Antibody Fv design against a DNA polymerase beta domain protein from Tolumonas auensis

The target was a DNA polymerase beta domain protein region from Tolumonas auensis, possibly a single domain of the full protein. Its sequence was: MKTDEKYGLPIQVVEQLKHIFRSEPRISKVILFGSRAKGNYRNGSDIDLCIEANALTLFDLLKLSDVIEELYLPWKVDLVLMHTIDNPELLKHIQRVGLEFFSSVDEIDETL

The site comprised a helical stretch from I11 to R22, the helix end and loop from E70 to W75, and loop residues near both termini.

The starting antibody Fv was: VH: QVQLQESGPGLVAPSQSLSITCTVSGFSLTRYPVNWVRQPPGKGLEWLGMILPDGDTYYNSALKSRLSISKDNSKSQVFLKMNSLHTDDTARYYCARSLNFAMDYWGQGTTLTVSS VL: DIVLTQSPASLSASVGETVTITCRASGNIENFLAWYQQKQGKSPQLLVYSASRLADGVPSRFSGSGSGTQYSLKINSLQPEDFGSYYCQHLDSLPYTFGGGTKLEIK

Backbone model:
């Protein structure tokens, strides 16, 4: 069986998160980091996502987090904005283990 | 005005193949998955498979060897192909988009009869 | 594969009654459960998603509940338009199976 999970998450959960990111045109890329990117996660591990979106503020990020919380997922989804990170160890971690979760280039929408 | 509409051959002989087209409007295939579901006469619903916005496909393992799903984003069309038809494949075939862990819009369905 | 067992398979009730349909999963489906209504000769229509969230335009007399392996759809004060078939579906893991259905008939 199991091509129906990505990062230890059900395909529909990954797709629903991507759907939310597609609805925000200011996002250029989303990078998974943390234990799910390293492959040492547990079933209940957080979903750690770094948002590349130079035009988003932290207030915009909070609104995005609220939309995701309305999904009532059994995992915590933690968002950070790439351009607001000033912790060099976090930047190194993302650079070392980060996996592309979403890219607006690969998700071109010709309608709307 | 989200709409999905299936079209297919109606009647097919056993051992032949089926091709059904789902034409969508009011949303983009680059943003929403589309699922295929069938319902034999007087019976319940059976999920067949889906195609994701990025083109990845997933199938019901019971039918996987006979199924193929593809799409054309520019024509707003999703295609279901099924080979080696049996009379047990007689059913109404639906396409449906998914959002929020459910199938929120369904087509009207198209009936396939496989007659020996 | 996760099996969904709906009960009852059929049910007769009068307008104005309250009915409950159950859906039992063979494994934990984490509230990834939807309910659909299908009137005779029509396509299924979404009623409930994520176990308890009402779809847009669905009357408040419908409600979903449950967690883990046990889920229910409740219809308060049945109306004539509520008669038909009801299906649960899980979207936890592939395949996204449906329950066997419940036919709700007028008494």
């Amino acid at each position: 069986m199991k091509t129906d999970e990505k990062y230890g998450l059900p395909i529909q959960v990954v797709e629903q998160l991507k759907h939310i990111f597609r609805s925000e045109p200011r996002i250029s890329k989303v990078i998974l980091f943390g234990s799910r990117a390293k492959g040492n996660y547990r079933n209940g591990s957080d979903i750690d996502l770094c948002i590349e979106a130079n035009a988003l503020t932290l207030f915009d990020l909070l609104k995005l987090s609220d939309v995701i919380e309305e999904l009532y997922l059994p995992w915590k989804v933690d968002l950070v904005l790439m351009h607001t990170i000033d912790n060099p160890e976090l930047l190194k971690h993302i650079q070392r283990v980060g996996l592309e979760f979403f890219s607006s280039v690969d998700e071109i929408d010709e309608t709307l | 005005q989200v709409q999905l509409q299936e079209s297919g051959p109606g009647l097919v002989a056993p051992s032949q193949s089926l091709s059904i087209t789902c034409t969508v409007s009011g949303f983009s295939l680059t943003r929403y998955p589309v699922n295929w579901v069938r319902q034999p006469p007087g019976k319940g619903l059976e999920w067949l498979g889906m195609i994701l916005p990025d083109g990845d496909t997933y199938y019901n393992s019971a039918l996987k060897s006979r199924l193929s799903i593809s799409k054309d984003n520019s024509k707003s069309q999703v295609f279901l192909k099924m080979n080696s038809l049996h009379t047990d494949d007689t059913a109404r075939y639906y396409c449906a988009r998914s959002l929020n862990f459910a199938m929120d819009y369904w087509g009207q369905g198209t009936t396939l009869t496989v007659s020996s | 594969d996760i099996v969904l067992t709906q009960s009852p398979a059929s049910l007769s009730a009068s307008v104005g009654e309250t009915v409950t349909i159950t859906c039992r999963a063979s494994g934990n489906i984490e509230n990834f459960l939807a309910w659909y209504q299908q009137k005779q000769g029509k396509s299924p229509q979404l009623l409930v998603y994520s176990a308890s969230r009402l779809a847009d335009g669905v009357p408040s007399r419908f409600s979903g509940s449950g967690s883990g392996t046990q889920y229910s759809l409740k219809i308060n004060s049945l109306q004539p338009e509520d008669f038909g078939s009801y299906y649960c579906q899980h979207l936890d893991s592939l395949p996204y199976t449906f329950g066997g259905g419940t036919k709700l008939e007028i008494k």

Binder residues are always labelled heavy or light, and unlabelled residues belong to the target. Numbering runs sequentially along each chain and follows no antibody scheme. All structures and effects on binding were computed by a prediction model, and none was measured.

1. The first variant combined heavy F101W and light R53S. Heavy F101 had rested against Q12, V13, Q16, L71 and L73, while light R53 had touched Y72 and held E70 through a salt bridge and a hydrogen bond to its backbone. Predicted affinity was lower, so the starting design remained the running best. The tryptophan kept the Q12 to Q16 contacts but missed both leucines, and the serine made no lasting contact. Heavy D54 also came close to the like-charged E15. Poorer hydrophobic fit, the lost salt bridge or this repulsion could each have contributed.

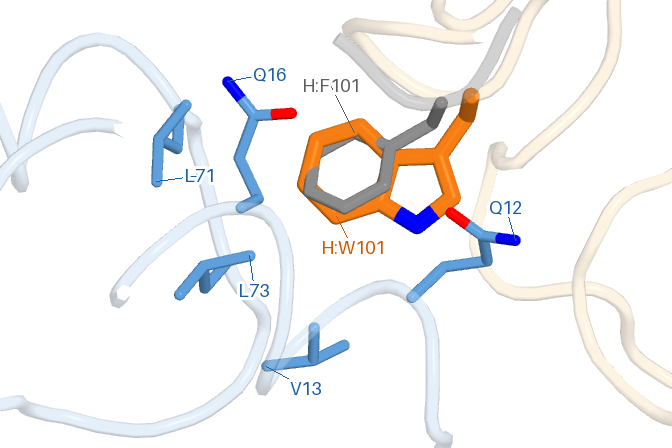
Heavy F101W is shown near Q12, V13, Q16, L71 and L73, with the old side chain gray, the new one orange and target residues blue. In every panel, a dashed line is a polar contact in that particular model; the text goes by what most predictions agree on, which may be fewer bonds.

2. Heavy S28R and light N31I changed residues that had no stable contact with the target. Predicted affinity was higher, and both mutations were carried forward in the running best. The arginine formed a salt bridge with D109 and lay against L112, while the isoleucine met P74. Elsewhere, heavy M50 reached I11 and light L91 reached Q12, although heavy F101 left L71. A positive charge by the acidic tail and a nonpolar group by the proline both plausibly helped.

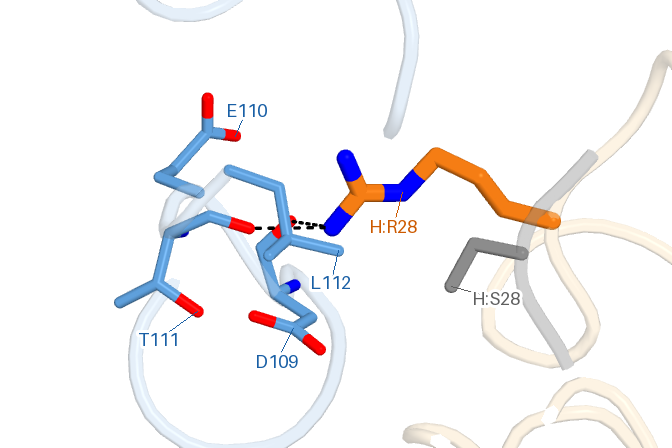
Heavy S28R is shown with target D109, E110, T111 and L112.

3. Heavy L99V was paired with light L94Y. Heavy L99 had contacted H19, and light L94 had contacted D4 and I11. The variant had much lower predicted affinity and was discarded. It could not be placed reliably on the target, leaving its contacts unknown. Valine may have been too short for H19, or tyrosine too bulky beside I11.

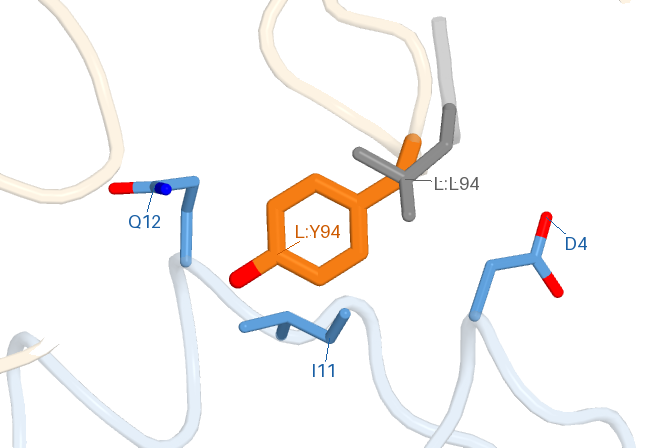
Light L94Y is overlaid on the earlier pose beside target D4, I11 and Q12.

4. Heavy Y58S and light L94H replaced side chains that both leaned on I11, the leucine also touching D4. Predicted affinity fell far below that of the running best. No dependable binding geometry emerged, but more polar residues would be expected to cover the hydrophobic I11 poorly.

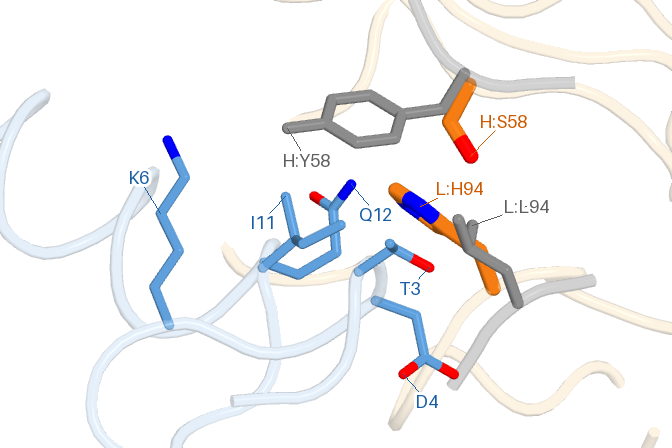
Light L94H and heavy Y58S are overlaid on the earlier pose near target D4, K6, I11 and Q12.

5. This variant carried heavy N100Y and light F32K. Heavy N100 had hydrogen-bonded to Q16 through its backbone and side chain, and light F32 had covered P10, V13, L73, P74 and W75. The result was much lower predicted affinity, with the binder's placement uncertain. Tyrosine probably could not reproduce the amide's bonding, and lysine would have brought a charge into a nonpolar patch.

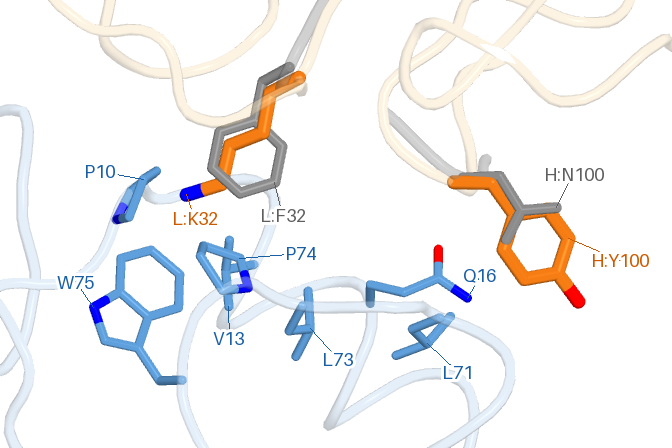
Light F32K and heavy N100Y are overlaid on the earlier pose near target V13, Q16, L73, P74 and W75.

6. Heavy R28N came with light Y96H. The arginine had engaged D109 and L112, and the tyrosine had both touched and hydrogen-bonded to Q12. Predicted affinity was lower, and neither mutation was kept. The asparagine had no steady hold on the tail, the histidine met Q12 without the hydrogen bond, and heavy M50 left I11. The shorter side chains likely fell short of their polar partners.

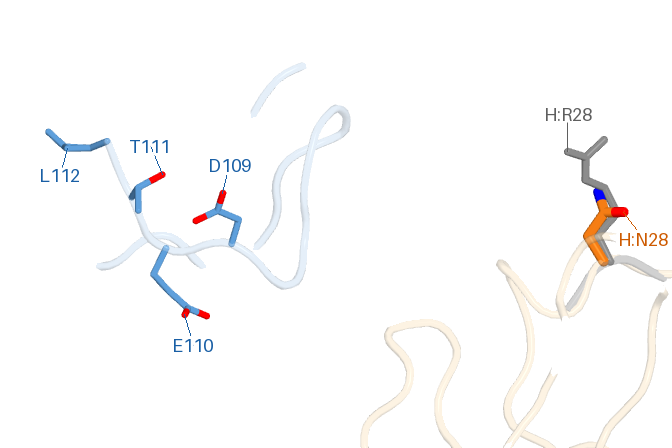
Heavy R28N is shown beside target D109 to L112.

7. Heavy R28S restored the original serine where arginine had contacted D109 and L112, and heavy Y58R replaced the ring lying on I11. Predicted affinity dropped sharply. The serine lost the tail, while heavy R58 formed a salt bridge with D4. Heavy M50 also left I11, and heavy R31 lost its hydrogen bond to the R22 backbone. The new charge pair apparently could not offset these losses.

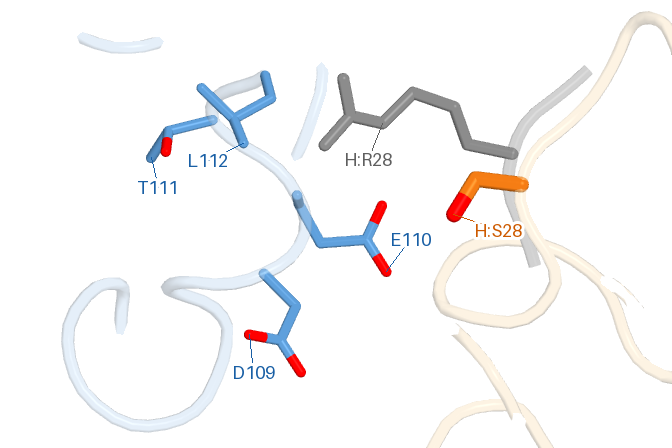
Heavy R28S is shown beside target D109 to L112.

8. Heavy L99V and light Y96G shortened the side chains that had contacted H19 and Q12, respectively. Much lower predicted affinity followed, and the modelled complex was too uncertain to interpret. Glycine cannot supply the tyrosine's ring or hydroxyl, which may have mattered, though the valine could also have been responsible.

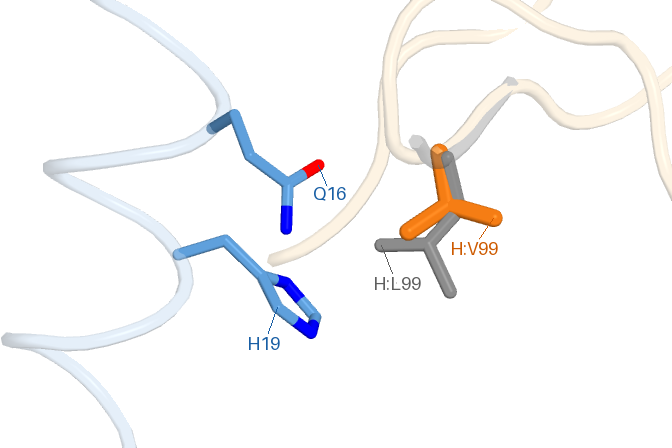
Heavy L99V is overlaid on the earlier pose with target Q16 and H19.

9. Light F32Y added a hydroxyl to the ring covering P10, V13 and L73 to W75, and light L91I reshaped a side chain touching Q12. Predicted affinity was far lower. The tyrosine only grazed Y72, L73 and P74. The isoleucine stayed against Q12, which gained hydrogen bonds to the backbones of light I91 and light D92 but lost contact with light Y96. The hydroxyl may have displaced the ring from its hydrophobic seat, with the rearrangement at Q12 perhaps adding to the cost.

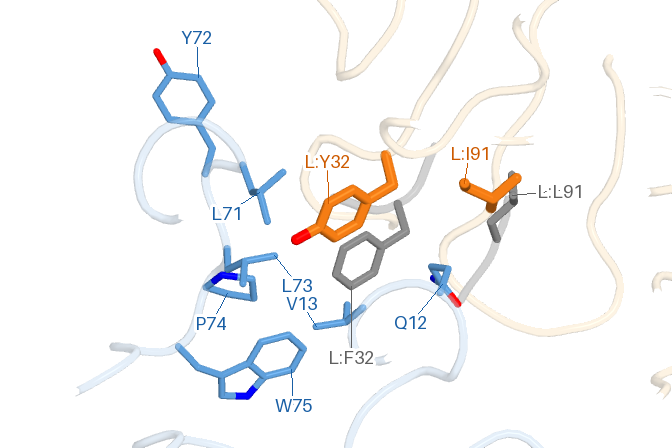
Light F32Y and light L91I are shown with target Q12, V13 and L71 to W75.

10. Heavy R28D reversed the charge facing D109 and L112, while heavy Y58K put lysine where tyrosine had met I11. This pair gave much lower predicted affinity and no trustworthy pose. Aspartate would probably be repelled by the acidic tail, and lysine lacks a flat surface to lay over I11.

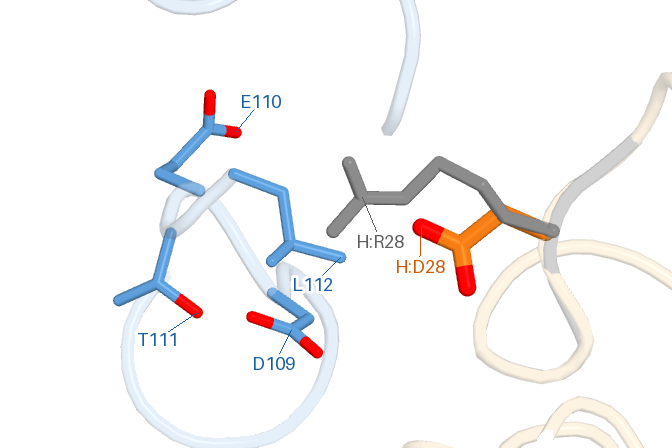
Heavy R28D is overlaid on the earlier pose beside target D109 to L112.

11. Heavy D54Q was combined with light S50F. The aspartate had made no consistent contact, and the serine had only brushed L71. Predicted affinity was much lower, and the binder's position was unresolved. The earlier contacts did not explain this, although phenylalanine may have lacked room.

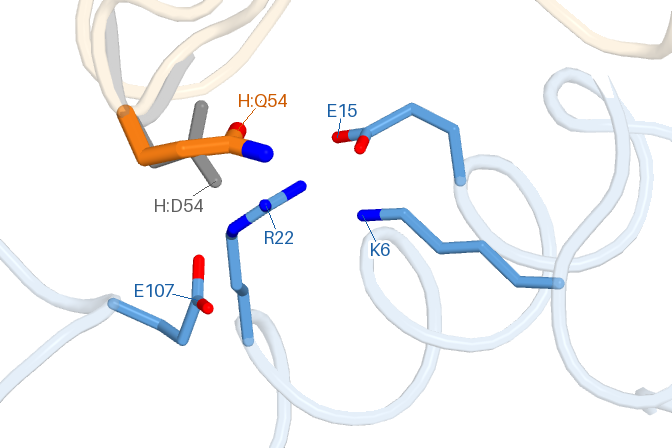
Heavy D54Q is overlaid on the earlier pose near target K6, E15, R22 and E107.

12. Heavy R28L and light R53L each exchanged arginine for leucine. Heavy R28 had engaged D109 and L112, while light R53 had touched Y72 and hydrogen-bonded to the E70 backbone. Predicted affinity fell steeply. Heavy L28 lay against E110 and L112, and light L53 still met Y72, but the salt bridge and hydrogen bond were gone. Nonpolar contact alone seemed insufficient at one or both positions.

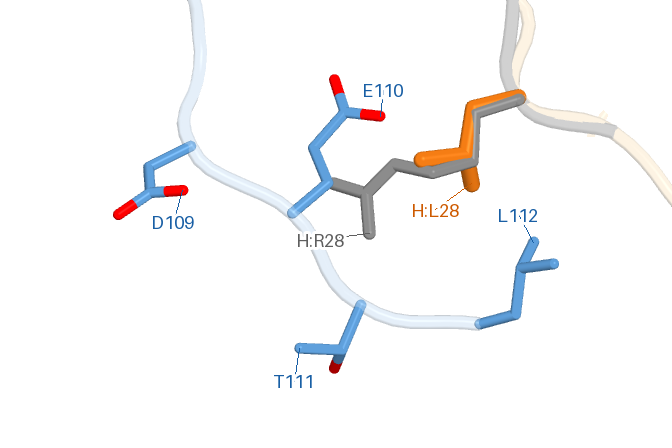
Heavy R28L is shown with target D109, E110, T111 and L112.

13. Heavy R31H accompanied light R53Y. Heavy R31 had bonded to H19 through its own backbone, and had touched R22 and bonded to that residue's backbone. Light R53 had contacted Y72 and the E70 backbone. The variant came out far lower in predicted affinity. The rings still touched R22 and Y72 and the H19 bond survived, but the bonds to the R22 and E70 backbones disappeared, as did the heavy M50 contact with I11. Arginine's reach and hydrogen bond donors were probably hard to replace.

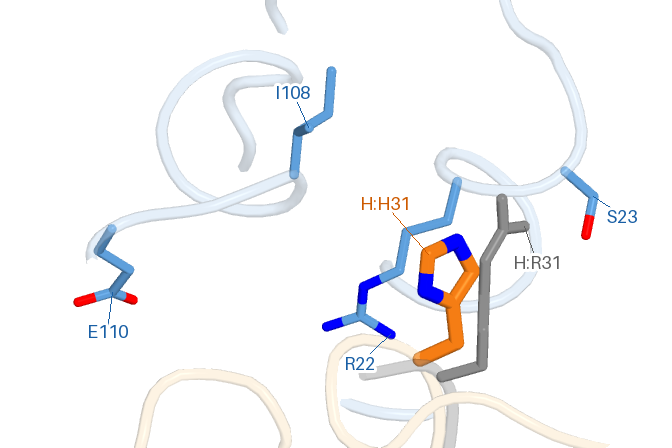
Heavy R31H is shown with target R22, S23, I108 and E110.

14. Light L91S and light L94Y replaced the leucine against Q12 and the leucine against D4 and I11. Predicted affinity was much lower, with no reliable arrangement of the complex. Variants 3 and 4 had behaved similarly with a polar ring at light position 94. This suggested a preference for leucine there, although that position was never mutated alone.

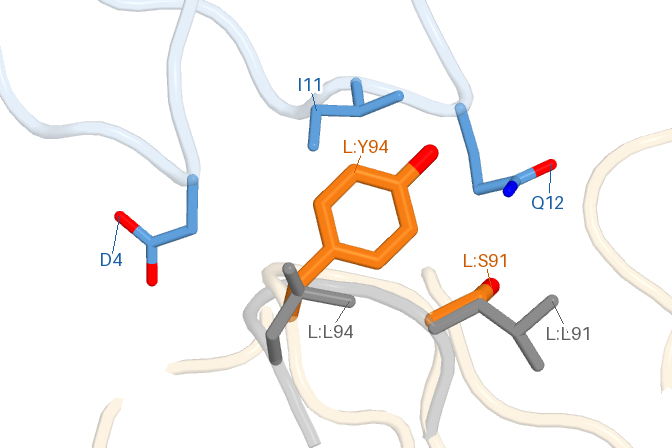
Light L94Y and light L91S are overlaid on the earlier pose near target D4, I11 and Q12.

15. Light S50D and light Y96D introduced aspartates where serine had skimmed L71 and tyrosine had touched and bonded to Q12. A large fall in predicted affinity resulted. Light D96 still hydrogen-bonded to Q12 but lacked the ring's packing, and light D50 made only faint contact with L71 and Y72. Light F32 lost V13 and W75, and heavy M50 moved from I11 to Q12. The added charges may have unsettled the neighbouring hydrophobic contacts.

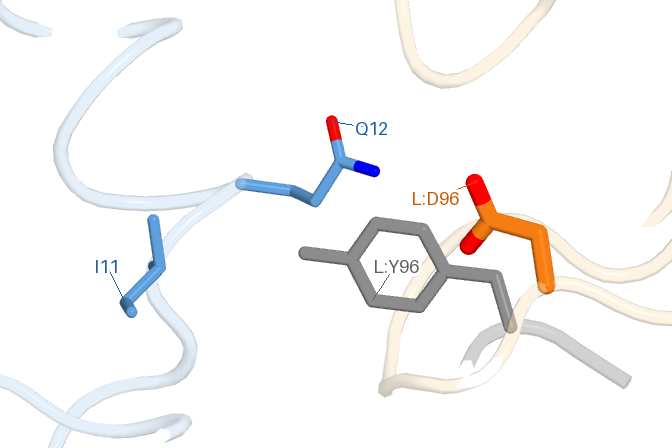
Light Y96D is shown with target I11 and Q12.

16. Heavy Y32F and heavy Y58N altered the tyrosines resting on H19 and I11, respectively. Predicted affinity was far below that of the running best. Phenylalanine maintained the H19 contact, but asparagine scarcely reached I11, and heavy R31 lost its bond to the R22 backbone. Reduced cover of I11 would fit the results with serine, arginine and lysine at heavy position 58, although a role for the heavy Y32 hydroxyl could not be excluded.

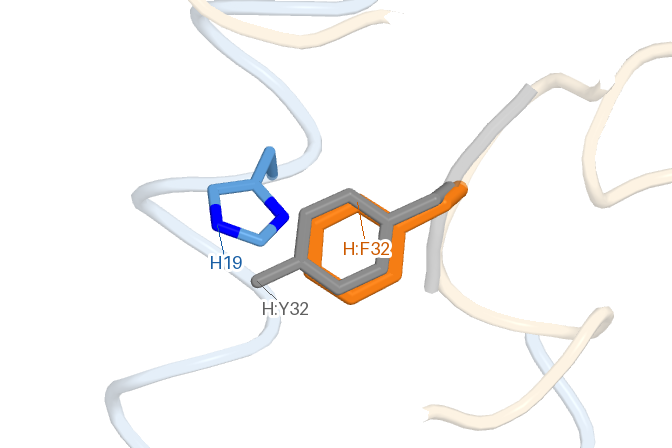
Heavy Y32F is shown with target H19.

17. Light E30L and light D92Y replaced a glutamate lying against P74 and an aspartate in marginal contact with P10. Predicted affinity was higher, and this variant became the running best. The leucine contacted both P74 and W75, and the tyrosine settled onto P10. Elsewhere, K2 gained a hydrogen bond to the heavy T57 backbone and contact with heavy Y58. The proline and tryptophan surface likely suited hydrophobic side chains better than carboxylates, though the mutations' shares could not be separated.

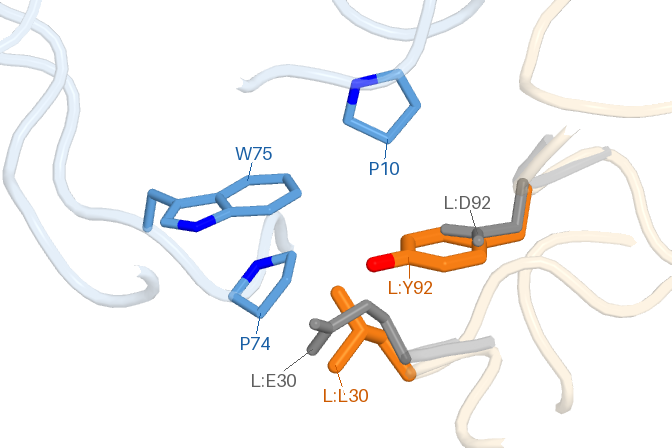
Light E30L and light D92Y are shown with target P10, P74 and W75.

18. Heavy T57A was paired with light F32Y. The threonine's backbone had bonded to K2, and the phenylalanine had covered V13, L73, P74 and W75. Predicted affinity was lower, leaving the running best unchanged. Alanine preserved the backbone bond, but the tyrosine only skirted Y72, L73 and P74. Light L30 also lost W75, and light L91 lost Q12. The ring had loosened in the same way in variant 9, making its hydroxyl the likelier cause.

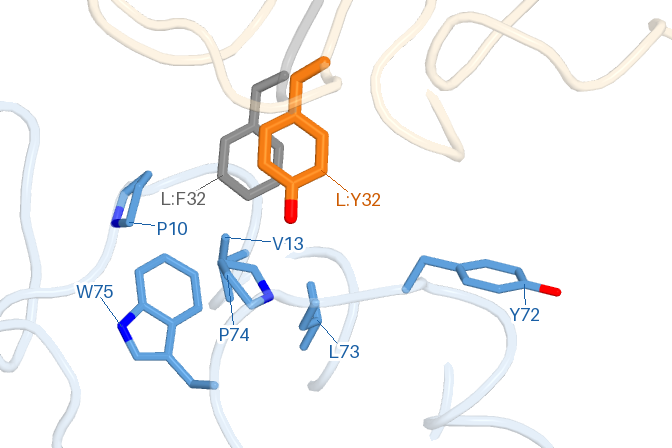
Light F32Y is shown with target P10, V13 and Y72 to W75.

The best design overall was variant 17, whose predicted affinity was much higher than that of the start and whose interface was modelled with confidence. It carried heavy S28R, light E30L, light N31I and light D92Y, and its sequence was: VH: QVQLQESGPGLVAPSQSLSITCTVSGFRLTRYPVNWVRQPPGKGLEWLGMILPDGDTYYNSALKSRLSISKDNSKSQVFLKMNSLHTDDTARYYCARSLNFAMDYWGQGTTLTVSS VL: DIVLTQSPASLSASVGETVTITCRASGNILIFLAWYQQKQGKSPQLLVYSASRLADGVPSRFSGSGSGTQYSLKINSLQPEDFGSYYCQHLYSLPYTFGGGTKLEIK

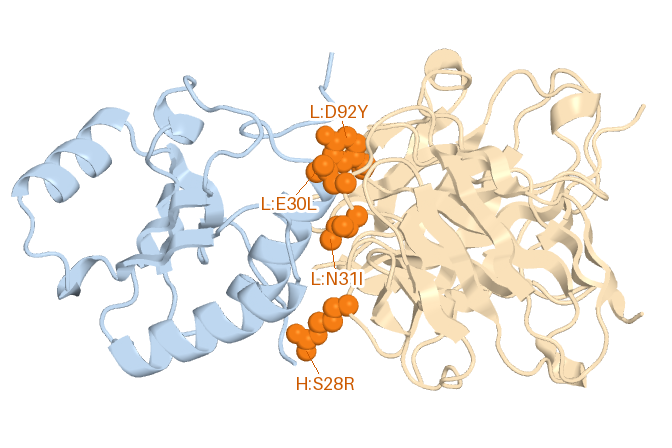
The whole final complex is shown with the target pale blue, the binder pale orange and side chains that differ from the start as orange spheres.

The predictions favored hydrophobic cover over P10, V13 and L73 to W75. Phenylalanine at heavy 101 and light 32 formed the core, extended by leucine at light 30, isoleucine at light 31 and tyrosine at light 92. Along the helix, they favored heavy Y58 and light L94 around I11, light L91 and light Y96 at Q12, the heavy N100 amide at Q16, and heavy Y32 and heavy L99 against H19.

At the edges, the predictions favored arginine at heavy 28, heavy 31 and light 53, near the acidic tail and E70. The exact pairing varied: in the final model, heavy R31 held the salt bridge to D109, while heavy R28 rested on L112.

Because mutations were made in pairs, preferences at single positions remained inferences. With that caveat, the predictions argued against adding a hydroxyl or charge at light 32, replacing the side chains around I11, shrinking light Y96 or heavy L99, and giving up the edge arginines.